# Side-chain swaps in a minibinder for a Variovorax phage tail protein

The target is a phage tail protein from Variovorax, possibly a single domain of it.

Target sequence: MAITLSLAGTKLDLPNDLIWTNELTWSPISQRAGYSIEGALIVDRFKRLSGRPITLVGNEKRSWTRRSVLQSLQAWAALENDPVFSLNLRGTVYQVIFDLGQEGTNAVVGEPVFPFDELQPEDPYCSVELRFLEY

Starting binder sequence: PDGVEPIIEIIEDLMKIVDKSDSPGVRERAFDLLEKMRDFFKDETDDEDFKIVYDFLDENWDDIEERFKKRRKKRKKKKKHH

A model of the two together, with the target as the first chain:
């Protein structure tokens, strides 16, 4: 089943074998727990309203992606108007932004499969990682 | 398997470039990439998925070469008529 990222009617096709590595590692509930001086459990909880991470990962031999697609994704991640994208993940649509982290790290990562002196738009990349936050 | 489809799609697009591009440099670069891919997957045939990719390239290789050489045949005919 297909994976696509869309902005304003423009659609980018992503490799269909990317894996959502953090699907089950996040909770909308944040909890802090501790013990009183007398040994009683004290629990504080609150609910997060958004920001579920969606990290899509391919490995070094899979999820081959054209350089041109990764360059387009990087350009989208660099847009200053903070757009919200539609990620269609195998039939389920999520509204997402790119996850640049607290230090502004790149949300789009990949490595060329073949070490050409001059890389071209059609050249395959592997070890792809795409980081999003559900908005 | 899903991991095979993205690679096959890239191969098919490169085959289109070899067949249809008007730029000899672009055609030669795409053919060079296909050769590198064939050599890469030839050494990976113990992986069942990569064997599928190698077999696809091997089955189509004569056609890829024929389409690439088609422009060379046109150049030879032009030389003969000169």
């Amino acid at each position: 089943m297909a994976i696509t990222l869309s902005l304003a009617g423009t659609k980018l096709d992503l490799p269909n074998d990317l894996i959502w590595t953090n699907e089950l590692t996040w909770s909308p509930i944040s909890q802090r727990a501790g013990y009183s001086i007398e040994g009683a459990l004290i629990v504080d909880r609150f609910k997060r309203l958004s920001g579920r991470p969606i990290t899509l990962v391919g490995n070094e031999k899979r999820s081959w992606t054209r350089r041109s697609v990764l360059q387009s994704l990087q350009a989208w991640a660099a847009l200053e108007n903070d757009p919200v994208f539609s990620l269609n993940l195998r039939g389920t649509v999520y509204q997402v932004i790119f996850d640049l982290g607290q230090e502004g790290t790149n949300a789009v990562v990949g490595e060329p499969v073949f070490p050409f002196d001059e890389l071209q738009p059609e050249d395959p990349y592997c070890s792809v990682e795409l980081r999003f936050l559900e908005y | 398997p899903d991991g095979v489809e993205p690679i096959i799609e890239i191969i098919e697009d490169l085959m289109k470039i070899v067949d249809k591009s008007d730029s000899p440099g672009v055609r030669e670069r795409a053919f060079d990439l296909l050769e590198k891919m064939r050599d890469f997957f030839k050494d990976e045939t113990d992986d069942e998925d990569f064997k599928i990719v190698y077999d696809f390239l091997d089955e189509n290789w004569d056609d890829i070469e024929e389409r690439f050489k088609k422009r060379r045949k046109k150049r030879k005919k032009k030389k003969k008529h000169h």

All the structures and binding effects described here come from computation, not from measurement.

## Round 1: D13L

What happens when D13, in the binder's first helix, becomes leucine? Predicted binding is essentially unchanged, and the starting design stays. The aspartate forms a salt bridge with the target's R66, whereas leucine simply rests against that residue. Arginine has a hydrocarbon stem beneath its charged tip, so nonpolar contact may make up for the lost charge pair.

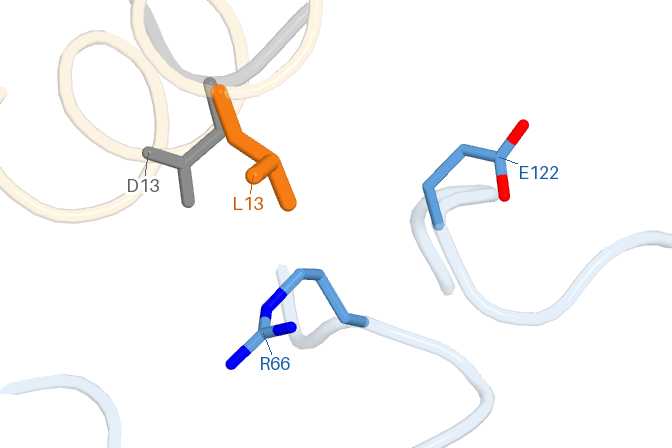
D13L beside the target's R66 and E122, with the old side chain in gray, the new one in orange and target residues in blue. In every panel, a dashed line is a polar contact in that particular model; a bond that most other predictions lack is treated as absent in the text.

## Round 2: I10F and F40L

Does it help to pair I10F in helix 1 with F40L in helix 2? The result is a predicted loss, and neither swap is kept. Originally, I10 lies against the target's W64 and R66, and F40 against its W64 and F114. The variant cannot be placed reliably on the target. A ring at 10 might crowd the site, or leucine at 40 might cover too little of it.

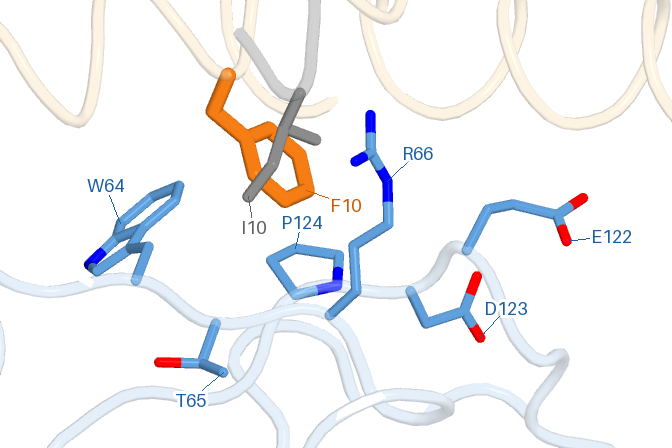
I10F with the target's W64, R66 and P124.

## Round 3: I10Y, D13Y and L33N

How do I10Y and D13Y in helix 1 fare alongside L33N in helix 2? They bring a large predicted loss and are dropped. The swaps replace I10 beside the target's W64, D13 opposite its R66, and L33 against its F114, F116 and P124. No dependable bound structure emerges. Polar asparagine seems a poor match for that greasy patch, but the tyrosines could also be responsible.

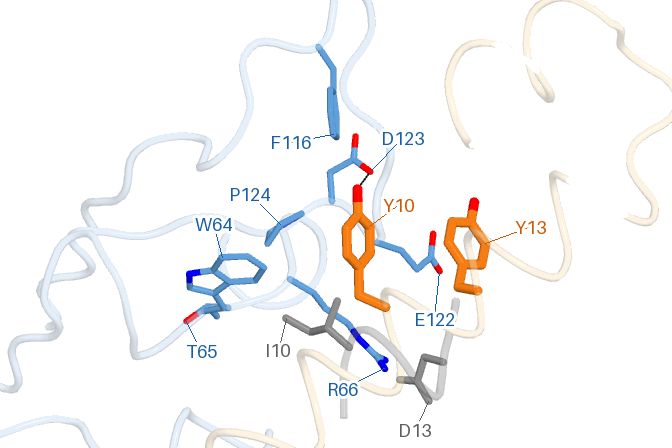
I10Y and D13Y with the target's W64, R66 and E122.

## Round 4: I10Q

What does I10Q do by itself? It causes a large predicted loss, so isoleucine stays. With glutamine in place of the side chain that meets the target's W64 and R66, the binder's position becomes uncertain. A flexible chain with a polar tip probably cannot reproduce isoleucine's compact, nonpolar fit against tryptophan.

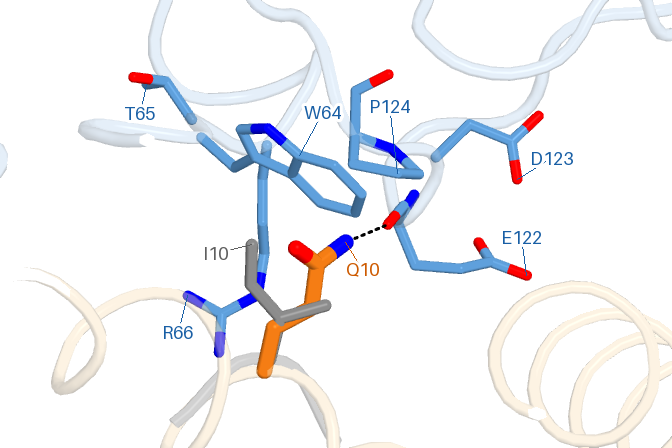
I10Q with the target's W64, T65 and R66.

## Round 5: I7T, I10M and F40L

What about I7T and I10M in helix 1, combined with F40L? This set gives a large predicted loss and is discarded. All three original side chains touch the target's W64, and the variant has no trustworthy placement. Threonine adds polarity, methionine adds flexibility and leucine removes a ring. Any of these could loosen the cluster around the tryptophan.

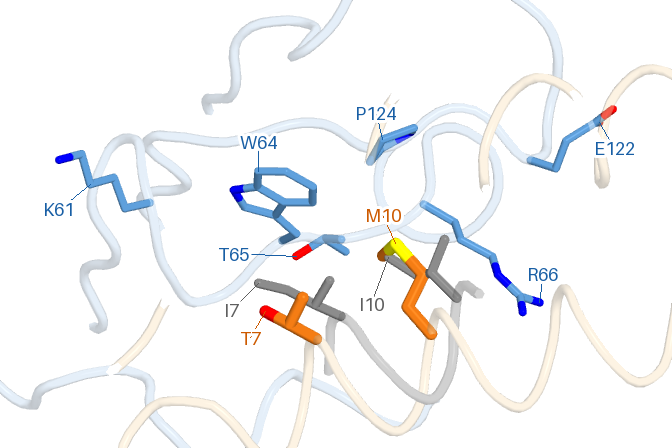
I10M and I7T with the target's W64, R66 and P124.

## Round 6: I10V

How does the binder respond to I10V? Predicted binding holds about level, and the swap is not adopted. Valine still meets the target's W64 and R66, and also touches T65. Elsewhere, the binder's R29 gains a salt bridge to the target's E122, while its F40 slips off the target's W64.

Like isoleucine, valine is nonpolar and branches close to the backbone. That shape may be what phenylalanine, tyrosine, glutamine and methionine lack here, although of those only glutamine was tried alone.

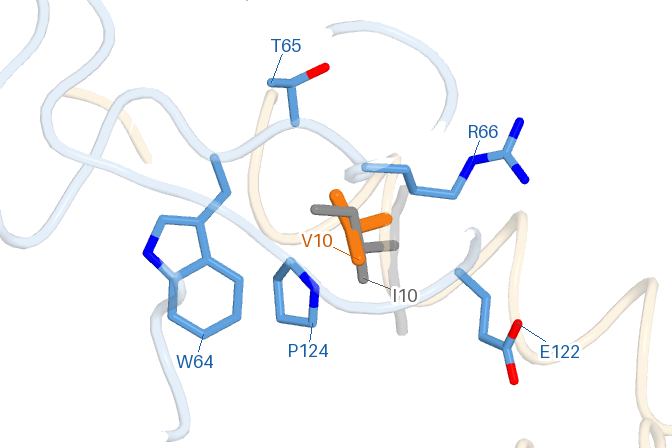
I10V with the target's W64, T65 and R66.

## Round 7: L14A and F40Y

What comes of L14A in helix 1 together with F40Y in helix 2? The pair delivers a predicted gain and becomes the best design so far. Alanine gives up leucine's contact with the target's E122, while tyrosine keeps an aromatic ring against its W64 and F114. The binder's I10 now reaches the target's P124, and D13 settles against the target's R66.

Removing a greasy side chain from beside a glutamate may let helix 1 sit better. Tyrosine's hydroxyl could also matter, so neither swap can claim the gain alone.

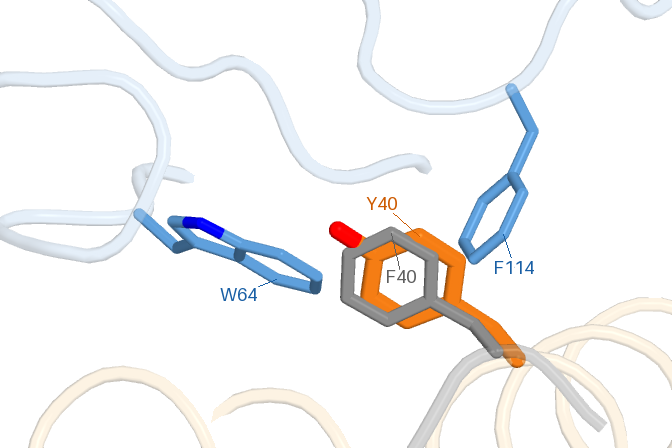
F40Y with the target's W64 and F114.

## Round 8: P6N

Does P6N, early in helix 1, make a difference? Yes, it is a predicted gain, and it joins the best design so far. Both proline and asparagine lie against the target's P15, so that contact does not explain the result. Asparagine does restore a backbone NH to the helix, and its amide could suit the target's polar N16 and D17 nearby.

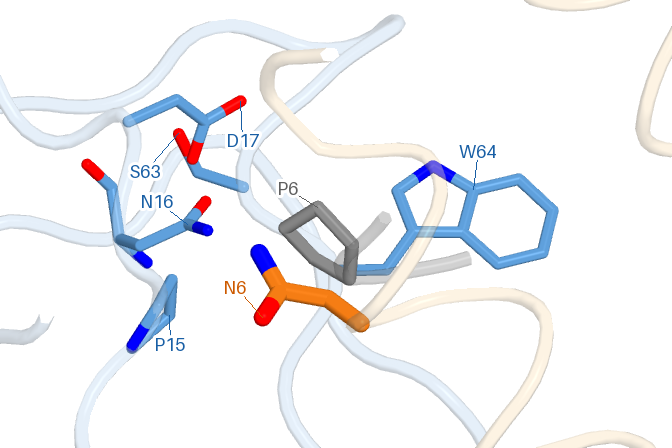
P6N with the target's P15, N16 and D17.

## Round 9: P1N, K36R and F50Y

What follows from P1N at the N-terminus, K36R in helix 2 and F50Y in helix 3? Together they produce a predicted gain, and all three are carried forward. Position 1 has no lasting contact before or after, and arginine at 36 lies against the target's F114 and F116 as lysine did.

Y50 keeps phenylalanine's contacts with the target's K61 and R62 and adds a hydrogen bond to the K61 backbone, although the binder's E44 loses its salt bridge to that lysine. The new bond is a plausible contributor, but this round cannot separate the swaps.

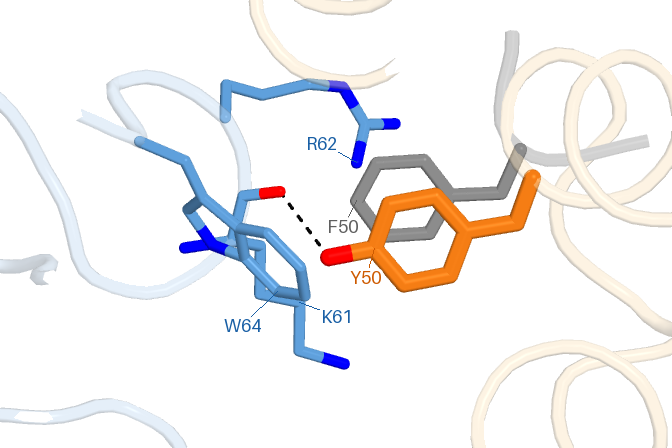
F50Y with the target's K61, R62 and W64.

## Round 10: G3F, A14Y and R36K

Where do G3F and A14Y in helix 1, plus R36K in helix 2, leave the design? Predicted binding hardly moves, and the round 9 design stays. F3 reaches the target's D17 and R62, which glycine only grazes. Y14 touches the target's E122 and hydrogen-bonds to its backbone, while K36 keeps arginine's aromatic partners.

Meanwhile, the binder's N6 trades hydrogen bonds to the target's N16 and D17 for one to its W64 backbone, and the binder's E5 lets go of N16. These changes may roughly cancel.

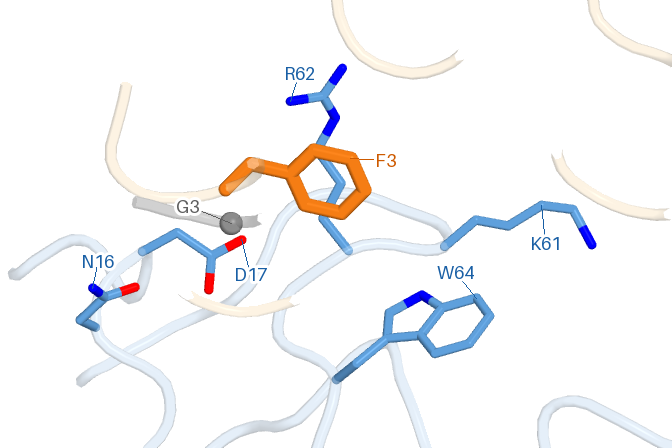
G3F with the target's N16, D17 and R62.

## Round 11: A14Y

What does A14Y do alone? It leads to a large predicted loss, so alanine stays. Tyrosine again bonds to the backbone of the target's E122, but the binder's I10 leaves the target's R66, and N6 shifts from the target's N16 and D17 toward its S63 and W64.

The ring may displace helix 1. Because round 10 accommodates the same tyrosine, its cost seems to depend on the accompanying swaps.

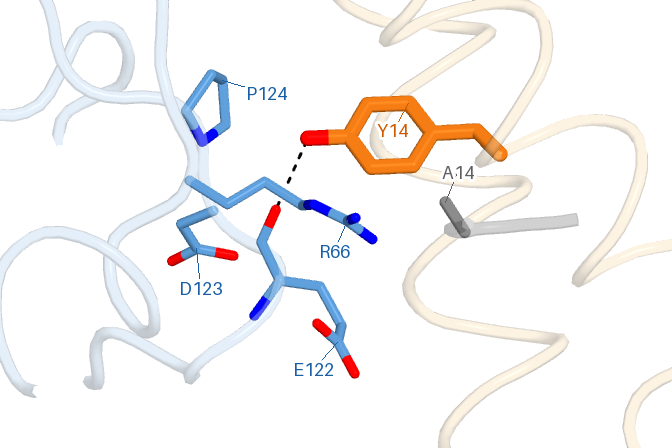
A14Y with the target's R66, E122 and P124.

## Round 12: G3F

And how does G3F fare on its own? The outcome is a predicted loss, and glycine is retained. Phenylalanine leans on the target's R62, but the binder's N6 again exchanges the target's N16 and D17 for its W64 backbone, and I10 loses touch with the target's T65. Bulk here may nudge the helix out of place, though N6 makes the same exchange in round 10 with no net cost.

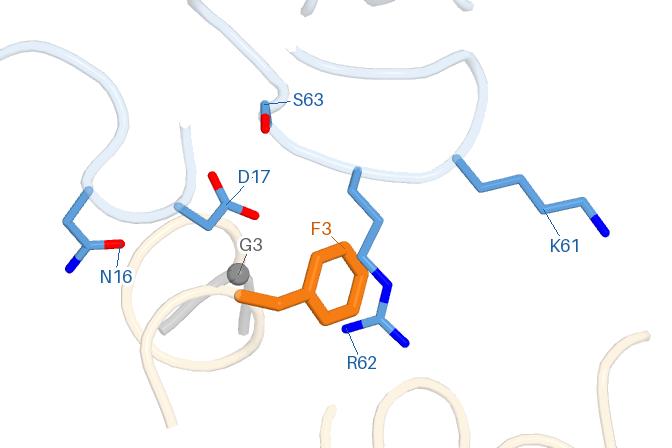
G3F with the target's N16, D17 and R62.

## Round 13: G3F and R36K

What if G3F is paired with R36K? This is also a predicted loss, and the pair is set aside. F3 meets the target's R62, and K36 still lies against its F114 and F116. The binder's E5 and N6 lose hydrogen bonds to the target's N16, and N6 moves off its P15.

The result resembles G3F alone, suggesting that lysine versus arginine matters little here. The contacts do not explain why adding Y14, so costly alone, brings round 10 back to level.

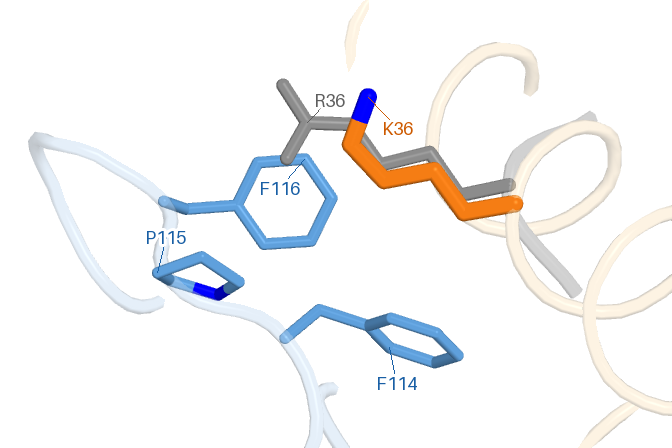
R36K with the target's F114, P115 and F116.

## Round 14: D2K, R29L and R36E

How does the design take D2K in helix 1 with R29L and R36E in helix 2? A large predicted loss follows, and none is kept. Beforehand, D2 touches the target's N16, and R36 its F114 and F116. R29 lies along the target's F116 and Q120, hydrogen-bonds to the E118 backbone and forms a salt bridge with D123.

The variant has no reliable bound arrangement. Leucine cannot make R29's polar bonds, and glutamate brings negative charge toward an acidic target loop. Both are plausible causes, and D2K may contribute.

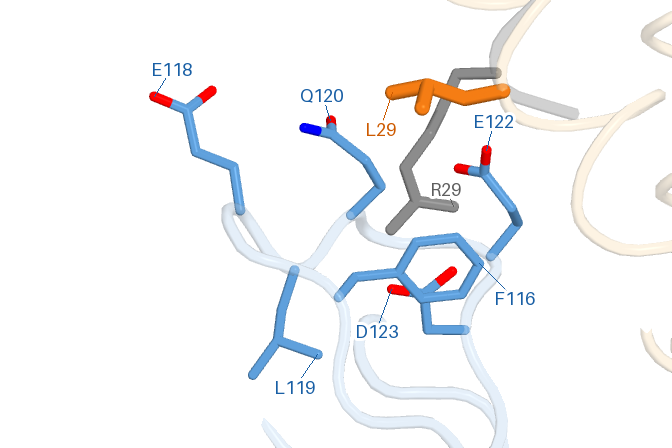
R29L with the target's F116, E118, Q120 and D123, with the variant laid onto the earlier design's pose.

## Round 15: Y50F

What happens when Y50 returns to phenylalanine? The reversal is a predicted loss, so tyrosine stays. The ring still sits against the target's K61 and R62, but the hydrogen bond to the K61 backbone disappears. The binder's E44 regains its salt bridge to that lysine, apparently without compensating. Since only a hydroxyl differs, this supports a role for F50Y in the round 9 gain.

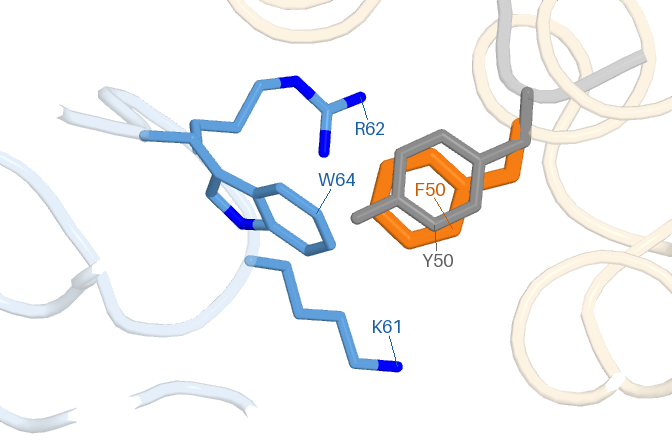
Y50F with the target's K61, R62 and W64.

## Round 16: D2T

Does D2T, at the start of helix 1, change anything? There is no clear predicted gain or loss, and aspartate remains. D2 touches the target's N16, whereas T2 makes a hydrogen bond through its backbone to the target's R62. Backbone bonding needs no particular side chain, which suggests some freedom at this end of the helix.

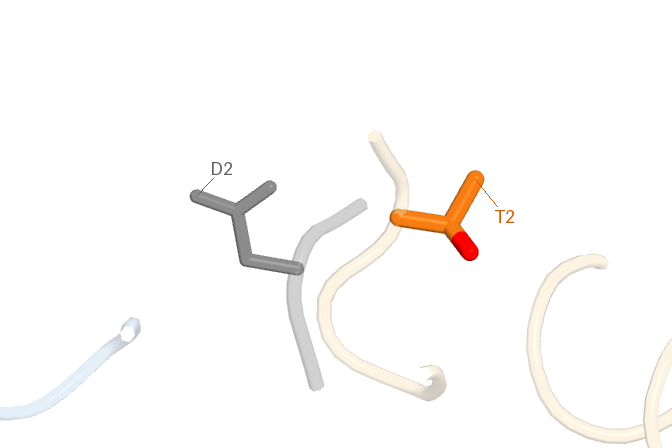
D2T, with the old binder laid onto the new pose and no target residue close enough to be drawn.

## Round 17: A14Y and E48K

What is the effect of A14Y with E48K in helix 3? The combination shows a large predicted loss and is dropped. Neither residue at 48 holds a contact with the target. Y14 touches the target's E122 and bonds to its backbone, but the binder's I17 loses E122 and I10 loses the target's P124. As in round 11, tyrosine appears to gain its bond at its neighbors' expense, and E48K offers no evident rescue.

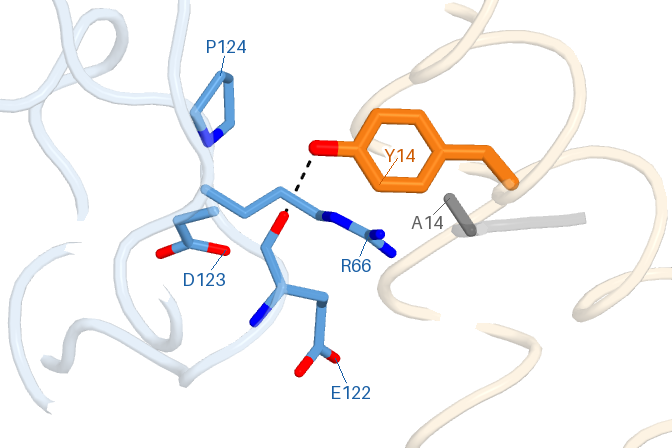
A14Y with the target's E122, D123 and P124.

## Round 18: D2H, I7D and D32Y

How do D2H and I7D in helix 1 work with D32Y in helix 2? They amount to a predicted loss and are not carried forward. H2 touches the target's D17 as well as N16, and Y32 reaches the target's F116, which aspartate only brushes. However, D7 all but loses isoleucine's contact with the target's W64, and the binder's N6 gives up its bonds to N16 and D17.

Putting a charge beside the tryptophan is a likely culprit, though it is not tested alone.

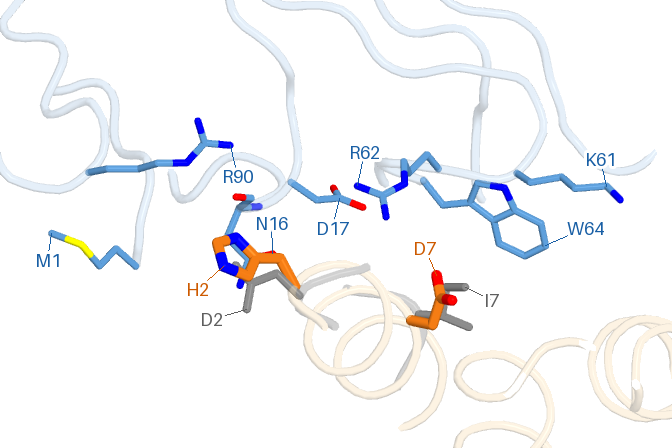
D2H and I7D with the target's N16, D17 and W64.

## Round 19: L33Y

What does L33Y do in helix 2? The answer is a large predicted loss, and leucine stays. L33 nestles among the target's F114, F116, E122 and P124, and with tyrosine there the complex can no longer be modelled with confidence. The site probably wants a medium-sized nonpolar side chain, which would also fit the loss in round 3, where asparagine was among the swaps.

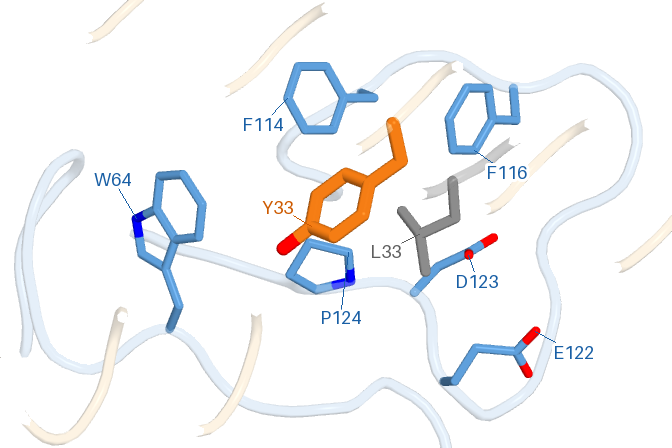
L33Y with the target's F114, F116, E122 and P124.

## The final design

The best design overall comes from round 9 and carries P1N, P6N, L14A, K36R, F40Y and F50Y. It shows a large predicted gain over the start, and its interface is modelled with confidence.

Final binder sequence: NDGVENIIEIIEDAMKIVDKSDSPGVRERAFDLLERMRDYFKDETDDEDYKIVYDFLDENWDDIEERFKKRRKKRKKKKKHH

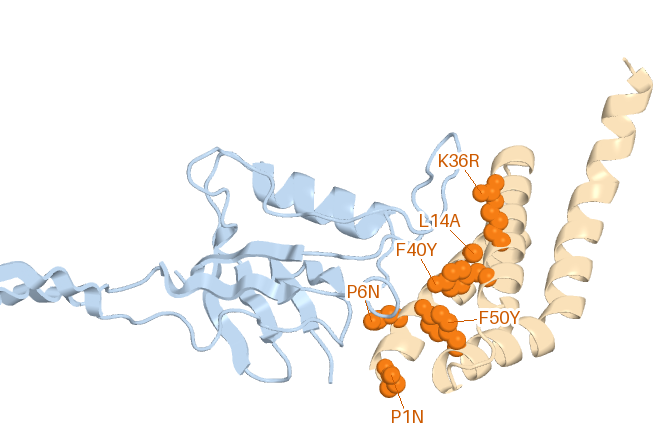
The whole final complex, with the target in pale blue, the binder in pale orange and side chains that differ from the start as orange spheres.

## What this target wants from a binder

The predictions favor nonpolar and aromatic cover for the target's W64, F114, F116 and P124, supplied by the binder's I7, I10, L33, M37, Y40 and F41. Shape matters, with isoleucine or valine preferred at 10 and leucine at 33. At 36, arginine or lysine can lie along the target's phenylalanines.

Around that core, they favor polar partners for the target's loops. Binder N6 bonds to the target's N16 and D17, and Y50 to its K61 backbone, with both choices supported by single swaps. In the model, binder R29 also engages the target's E118 backbone and D123, while D47 and D49 pair with the target's R62. Binder positions 2 and 13 allow some variation.

The predictions argue against glutamine at 10 and tyrosine at 33, and generally against large rings at 3 and 14. Less firmly, since these come only in combinations, they discourage polar residues at 7, leucine at 40, and losing the positive charges at 29 and 36. A new contact appears worthwhile only when the rest of the interface can accommodate it.